The target was the TrbM/KikA/MpfK family conjugal transfer protein from Paraburkholderia.

Target sequence: MKKVIATLVIAASGFVIDTSAHASDACETIICLAGLLQGSGGGSECDSAVAEYFDIVPTRHGHPDLSAMPKQRLAFLNQCSSDVGTWKTDINNAYGQTY

Starting nanobody, numbered sequentially along its chain: QVQLQESGGGLVQPGGSLRLSCAASGSISDKNYLGWYRQAPGKQREPVAISISEDDAIYAEPVKGRFTISRDNAQNKVYLQMNSLKPEDTAVYYCWLFDSRSGSESWGQGTQVTVSS

The predicted pose of the binder on its target:
């Protein structure tokens, strides 16, 4: 799926869905969050990539939707087409409902 | 476009060690993630170790504690020290570079590592 998709502005958070840019950002996010899981901070170069994942906080009636949140976060990680082993699943199991 | 060239692969007995080197054709800095992927016959290419910066690295679980990635930005090189090698480590090892500013990737041609009696 081309996803939800190219250049949709979904919230005032500055979240932008652009297929080509997000494919690149998703791979960087996976690398940075895998580092976080392993206790490697990644430094300031990882700040925006990490924020992009954690800024995915769907809401329902003004509250975080804990059912939708890990699904949308995993969909974002799946935009990375590189084979990153188990890191997508590891990240989303650890952080998928953290906001 | 940065070009990457690996060296240091070869045949080694289980329990042995190898050191892979990768030379980059252009300048590298802490704006570049640098690392190693590997591909065993009949399998998909998988990450092995990634240097996020000169001070931070991540490792795939099967190699954690046995492999160490390092980089020398001044010499445009990245290295993989591979200790306690197992037959399961047999693969073509590819150097990989990601430019965090542009989102672009570069891949080396690969170097064969074979761990066998």
């Amino acid at each position: 799926m081309k996803k939800v998709i190219a250049t949709l502005v979904i919230a005032a958070s500055g979240f932008v869905i652009d297929t080509s840019a997000h494919a690149s950002d998703a791979c960087e996010t996976i690398i940075c969050l895998a580092g976080l899981l392993q206790g490697s901070g990644g430094g300031s170069e990882c700040d925006s990539a990490v924020a992009e994942y954690f800024d995915i906080v769907p809401t329902r009636h003004g509250h975080p939707d804990l059912s939708a949140m890990p699904k949308q976060r995993l969909a974002f990680l799946n935009q990375c087409s590189s084979d990153v082993g188990t890191w997508k699943t590891d990240i989303n199991n650890a952080y998928g409902q953290t906001y | 476009q940065v070009q990457l060239q690996e060296s240091g692969g070869g045949l080694v007995q289980p329990g042995g060690s190898l050191r892979l080197s990768c030379a980059a054709s252009g300048s590298i800095s802490d704006k570049n993630y640098l690392g190693w992927y590997r591909q065993a016959p009949g399998k998909q290419r998988e990450p092995v170790a990634i240097s996020i910066s000169e001070d931070d690295a991540i490792y795939a679980e099967p190699v954690k504690g046995r492999f160490t990635i390092s980089r020398d930005n001044a010499q445009n090189k990245v290295y993989l020290q591979m200790n306690s090698l197992k037959p399961e480590d047999t693969a073509v090892y590819y150097c990989w570079l990601f430019d965090s500013r542009s989102g672009s990737e570069s891949w080396g041609q690969g170097t064969q590592v074979t761990v066998s009696s």

All structures and changes in binding described here came from computation, and none was measured.

The first variant changed the binder's Y to S at position 33, in CDR1, and its predicted affinity was lower than that of the starting design. Y33 had hydrogen-bonded to target E28 and rested against target E28, I31 and C32. With serine, the binder could not be placed reliably, suggesting that so short a side chain could not cover this helical patch.

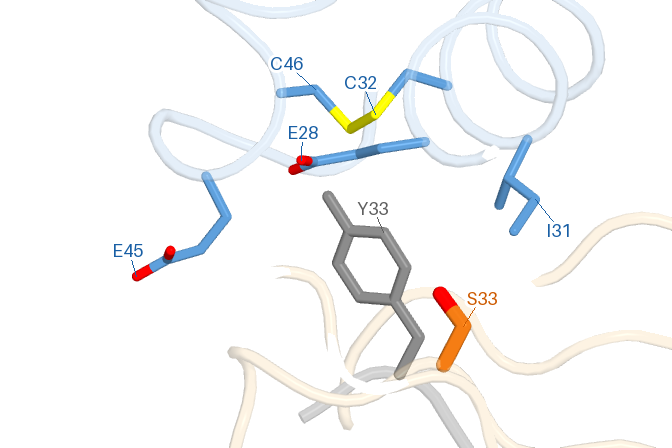
Y to S at position 33, with the old side chain in gray, the new one in orange, and target residues including E28, I31 and C32 in blue. Dashes in these pictures mark polar contacts in a single prediction; the discussion ignores those that don't recur across predictions.

Changing Y to G at position 33 together with D to Y at position 56, in CDR2, was disfavored by the calculation. Glycine removed the side chain that had met target E28, I31 and C32, while tyrosine added bulk where D56 had touched target G42. No dependable complex emerged, and the effects of the mutations could not be separated.

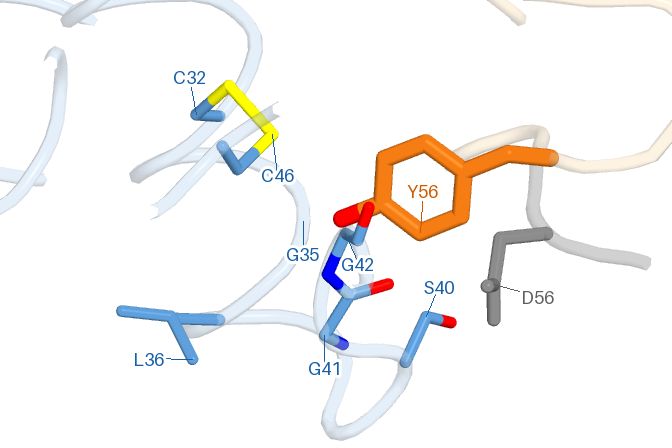
D to Y at position 56, near target S40, G41 and G42.

A variant with Y to I at position 33 came out behind in the prediction. Its position on the target was uncertain, so no new contacts could be assigned. Isoleucine is hydrophobic, but it is shorter than tyrosine and branches near the backbone, and it may have lacked the reach to span target E28, I31 and C32.

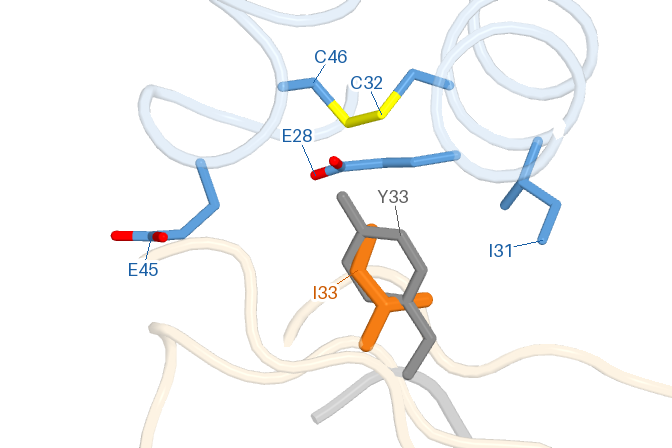
Y to I at position 33, beside target E28, I31 and C32.

With S to T at position 53 and D to S at position 56, both in CDR2, the modelled interface improved greatly. S53 had made no persistent contact, and T53 only grazed target G42 and E45. Where D56 had leaned on target G42, S56 hydrogen-bonded to target S40 and to the backbone of S40 and G41. The binder's I52 also gained contact with target I31. A small hydroxyl side chain suits the exposed backbone of a glycine-rich loop, and removing a negative charge near target E45 may have helped, although neither mutation was tested alone. Both were carried forward in the new running best.

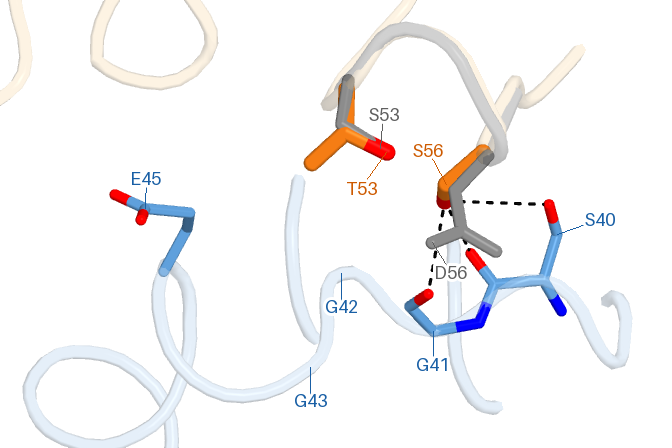
D to S at position 56 and S to T at position 53, with target S40, G41, G42 and E45.

Mutating S to Y at position 56 lowered the predicted affinity. Tyrosine lay against target S40 but lost the hydrogen bonds that serine had made to S40 and G41, and the binder's framework residue Q44 lost contact with target D83. The ring probably held its hydroxyl too far out to serve the same loop.

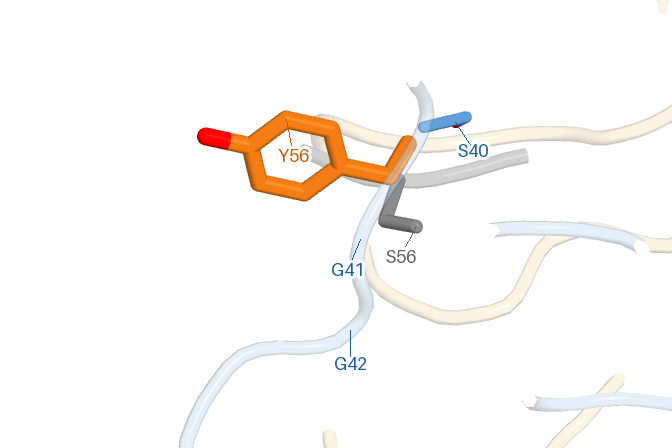
S to Y at position 56, next to target S40, G41 and G42.

The variant carrying S to R at position 56 was inferior by the score. Arginine formed a salt bridge with target E45 in place of serine's hydrogen bonds to the loop. Meanwhile, the binder's K31 lost its own contact and salt bridge with E45. The new charge thus appeared to displace an existing partner of the glutamate, leaving little to pay for the lost hydrogen bonds.

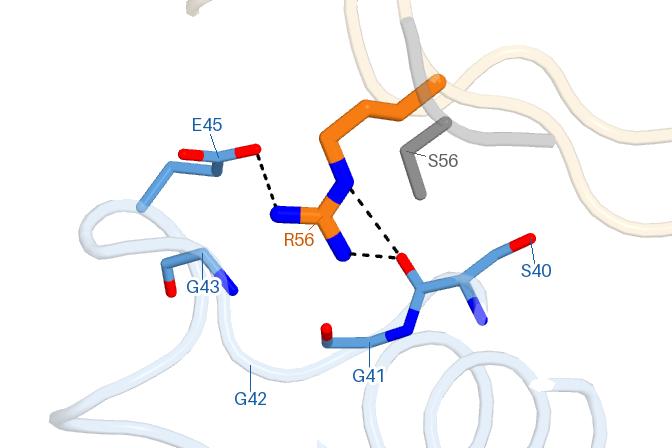
S to R at position 56, with target S40, G41, G42 and E45.

Replacing T with I at position 53 left the predicted affinity about the same. Isoleucine sat more fully against target G42 and E45, which threonine had only brushed, but the binder's S56 lost a hydrogen bond to target S40. The gain and the loss may have cancelled, and the running best kept threonine.

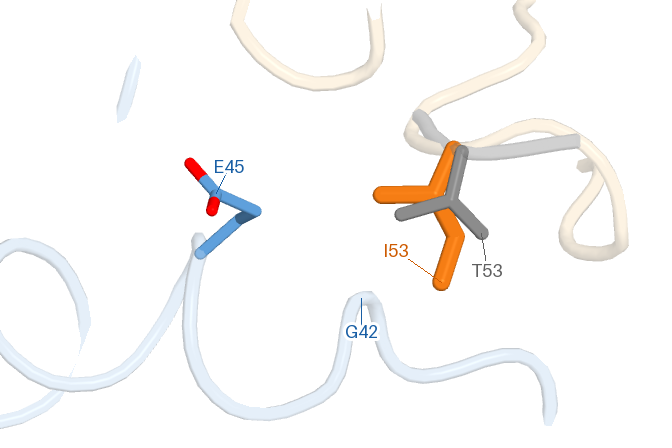
T to I at position 53, beside target G42 and E45.

The combination of A to S at position 57 and I to G at position 58, in CDR2, was strongly disfavored by the calculation. A57 had hydrogen-bonded through its backbone to target S40, and I58 had nestled among target I31, A34, G35, Q38 and W87. The variant had no reliable bound arrangement. Since serine can in principle keep a backbone bond, removal of the hydrophobic side chain at position 58 was the likelier cause, though the pair did not isolate it.

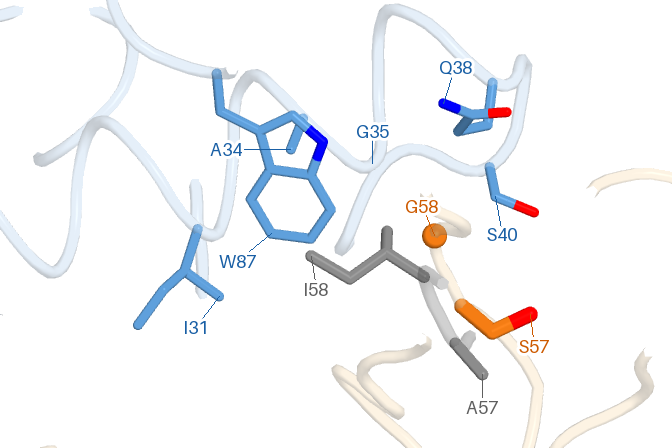
I to G at position 58 and A to S at position 57, with target I31, A34, Q38, S40 and W87.

A variant with Y to K at position 33 and Y to I at position 59 came out roughly level with the running best and was not kept. K33 still touched target E28 and formed a salt bridge with it, but gave up tyrosine's contacts with target I31 and C32. In CDR2, I59 preserved the hydrogen bond to target Q38, which used the binder's backbone. Elsewhere, binder S100 gained a hydrogen bond to target E28, and binder K64 lost contact with target Q38. Lysine is long enough to reach the glutamate, and the charge pairing may have offset the lost packing.

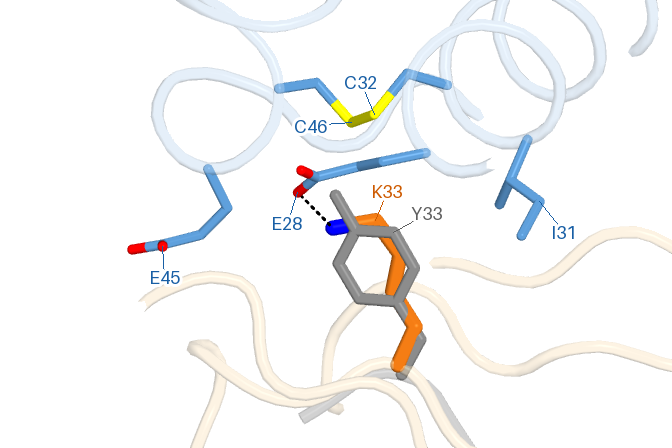
Y to K at position 33, near target E28, I31 and C32.

When Y was changed to F at position 33, the predicted affinity was higher. Phenylalanine retained the ring's contacts with target E28, I31 and C32 while dropping the hydrogen bond to E28, and binder Q44 lost contact with target D83. These losses did not explain the gain. One possibility was that stripping water from the tyrosine hydroxyl had cost more than its hydrogen bond returned. F33 joined T53 and S56 in the running best.

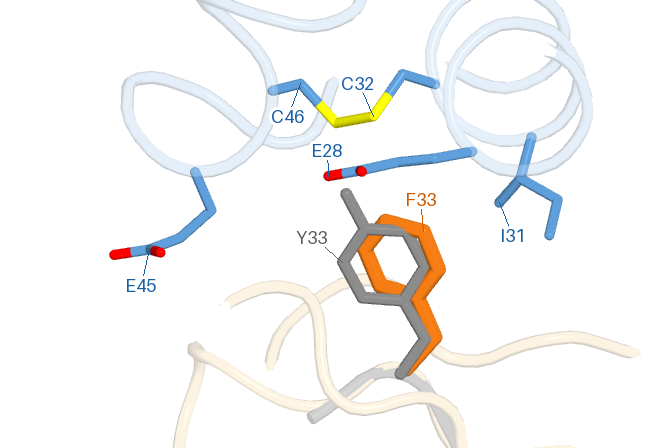
Y to F at position 33, with target E28, I31 and C32.

With S to T at position 56, the modelled interface deteriorated. In the running best, S56 hydrogen-bonded to the backbone of target G41, whereas threonine simply rested on target S40. Both residues carry a hydroxyl, so the added methyl group may have kept it from turning toward the loop. Together with the tyrosine and arginine variants, this suggested that the site suited a very small side chain.

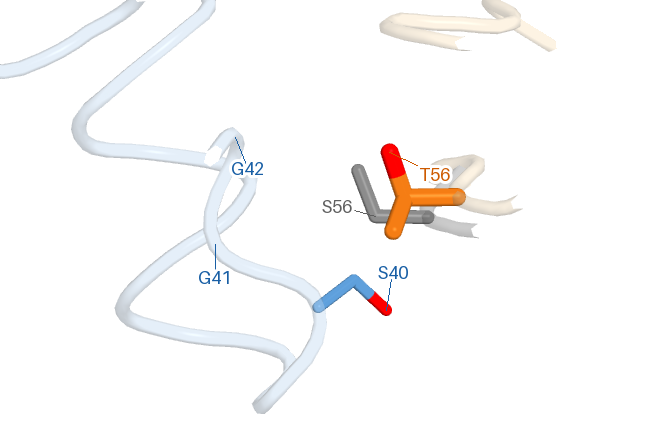
S to T at position 56, beside target S40, G41 and G42.

Pairing K to N at position 31 with F to V at position 33, both in CDR1, put the variant far behind in the prediction. K31 had lain against target E45 and formed a salt bridge with it, and F33 had covered target E28, I31 and C32. No trustworthy model of the new complex was obtained. Asparagine lacks the positive charge and valine lacks the reach of the ring, so either loss, or both, could have been responsible.

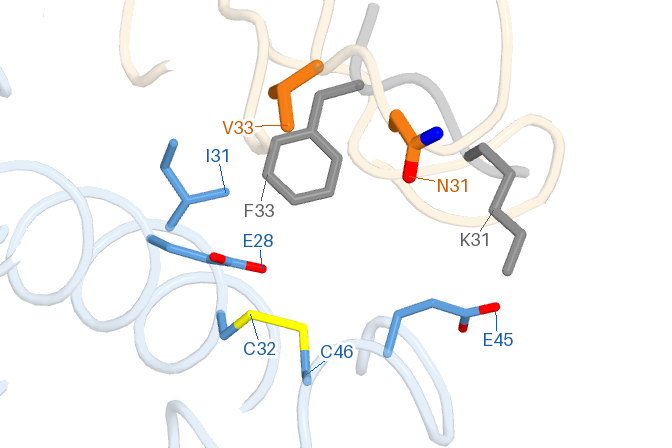
F to V at position 33 and K to N at position 31, with target E28, I31, C32 and E45.

The mutation of S to R at position 100, in CDR3, was far superior by the score. Serine had made only glancing contact with target E28. Arginine lay along E28, formed salt bridges with target E28 and E45, and hydrogen-bonded to the backbone of E45. The binder also gained contacts from its framework residue Y37 to target D83 and from T53 to target E45. The long side chain and broad, positively charged tip of arginine appeared well suited to spanning these glutamates. R100 was added to the running best.

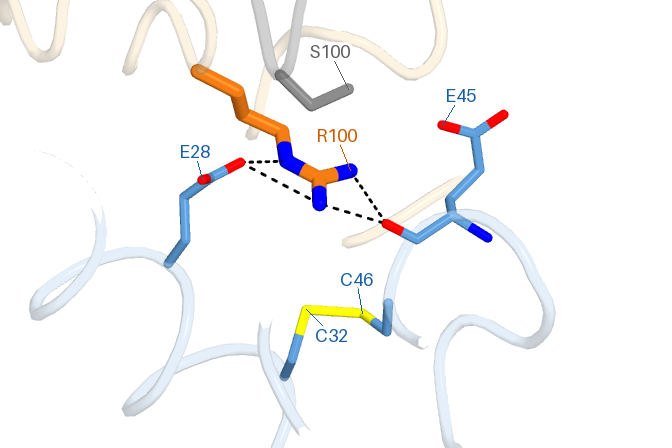
S to R at position 100, near target E28 and E45.

Changing R to G at position 100 along with E to F at position 105, also in CDR3, made the predicted affinity much lower. Glycine removed the side chain that had bridged target E28 and E45, and the phenylalanine ring could not reproduce the hydrogen bond from E105 to target S82. The binder's placement became uncertain. Loss of the arginine was a plausible cause, but its share could not be separated from that of position 105.

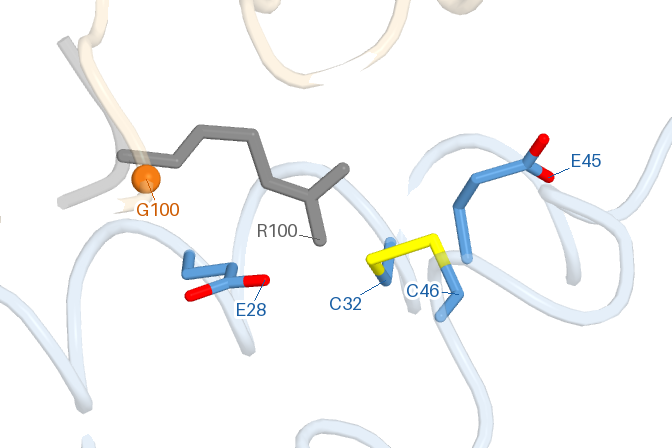
R to G at position 100, with target E28 and E45.

A variant combining I to L at position 58 and R to Y at position 100 was disfavored by the calculation. Leucine kept the contacts with target I31, A34 and W87, and touched G35 instead of Q38. Tyrosine still lay against target E28 and made a backbone hydrogen bond to target S24, but arginine's salt bridges and its hydrogen bond to target E45 were gone. The missing charge seemed the larger chemical change, although a cost from leucine could not be excluded.

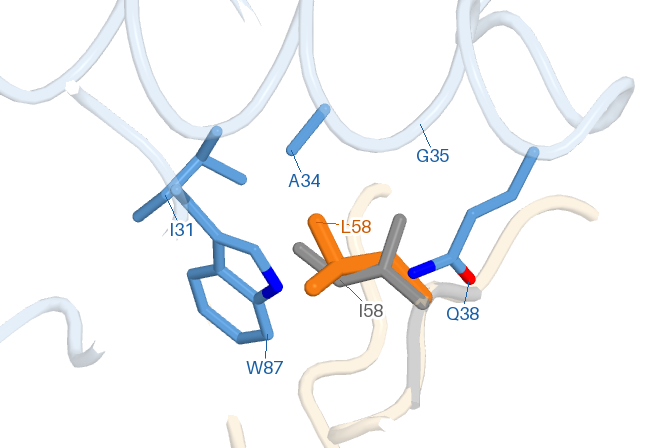
I to L at position 58, among target I31, A34, G35, Q38 and W87.

On reverting F to Y at position 33, the modelled interface deteriorated sharply. Phenylalanine had touched target E28 and I31, and tyrosine added contact with target C32 and a hydrogen bond to E28. Binder P47, I58 and R100 gained contacts with target D83, G35 and E45, respectively. However, binder Y37 lost both its packing against target D83 and its hydrogen bond to that residue's backbone, and binder F98 parted from target C27. Accommodating the hydroxyl may have shifted the binder on the target. Phenylalanine was thus preferred both with and without R100, even though tyrosine offered an extra hydrogen bond.

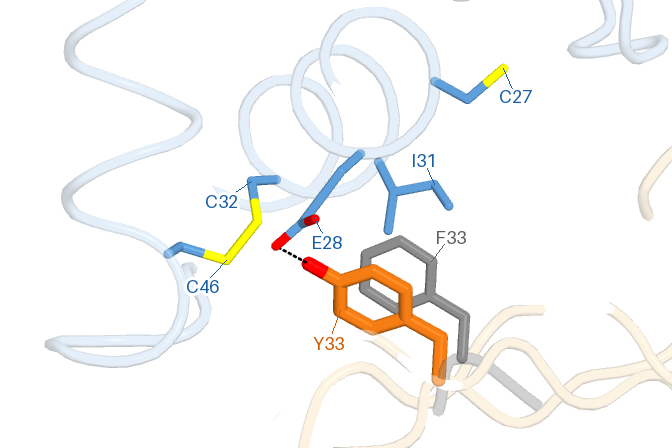
F to Y at position 33, beside target C27, E28, I31 and C32.

Mutating D to E at position 30, in CDR1, made no appreciable difference to the prediction. Both side chains touched target E45, and lengthening the acid while keeping its charge brought no new interaction. The running best retained D30.

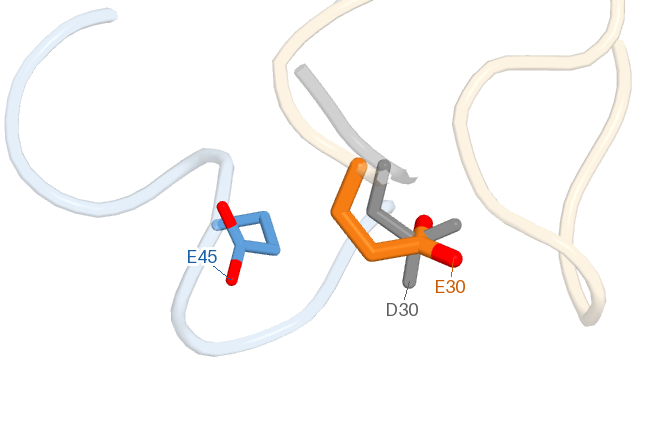
D to E at position 30, next to target E45.

The variant with D to R at position 55, in CDR2, was about equal to the running best by the score and was not carried forward. Neither residue made lasting contact with the target, which probably explained why even a reversal of charge mattered so little.

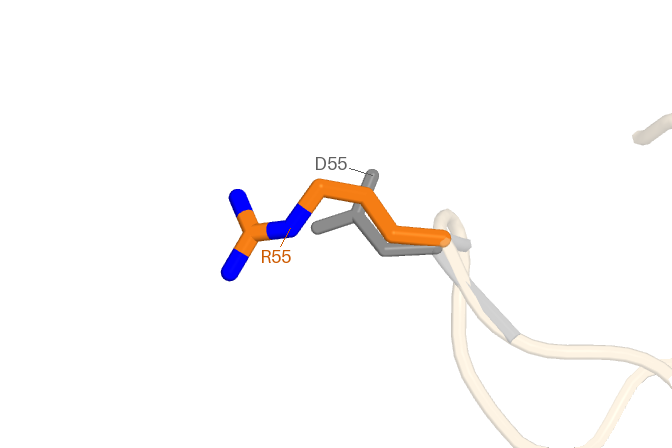
D to R at position 55, with no target residue close enough to be drawn.

With D to K at position 55, the predicted affinity was essentially unchanged, and aspartate was kept. Lysine, like the residue it replaced, found no consistent partner on the target. Adding positive charge to the binder did not appear to be useful in itself.

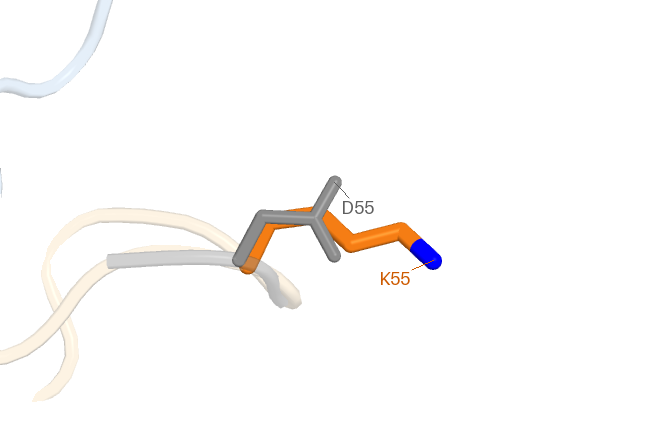
D to K at position 55, with no target residue near enough to appear.

The best design overall carried Y to F at position 33, S to T at position 53, D to S at position 56 and S to R at position 100. Its predicted affinity was far higher than that of the starting nanobody, and its interface was modelled with confidence.

Final nanobody: QVQLQESGGGLVQPGGSLRLSCAASGSISDKNFLGWYRQAPGKQREPVAISITEDSAIYAEPVKGRFTISRDNAQNKVYLQMNSLKPEDTAVYYCWLFDRRSGSESWGQGTQVTVSS

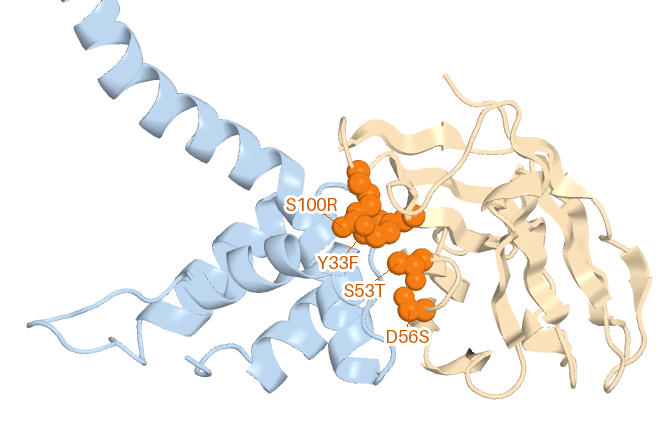
The whole final complex, with the target in pale blue, the binder in pale orange, and the side chains that differ from the start as orange spheres.

The predictions favored a binder that covered the hydrophobic surface around target I31 and W87 and placed positive charge at target E28 and E45. In the best design, binder F33, I50, I52, I58 and W96 gathered around target I31, while binder P47, I50 and I58 met target W87. Position 33 did best with an aromatic ring lacking a hydroxyl. Arginine at position 100 was strongly favored and paired with both glutamates, and binder K31 supplied a further salt bridge to E45. Beside the target's loop from S40 to G42, serine was the preferred residue at position 56, and position 53 accepted threonine or isoleucine. Binder positions 57 and 59 held target S40 and Q38 through backbone hydrogen bonds, and binder Y37 and E105 reached target D83 and S82, although these contacts were not tested individually.

The calculation disfavored short or β-branched residues at position 33 and the side chains larger than serine tried at position 56, including an arginine that appeared to compete with binder K31. Variants that removed the side chain at position 58 or the charge at position 31 or 100 also fell behind, though each carried a second mutation. Positive charge at position 55, away from the target, brought no predicted benefit.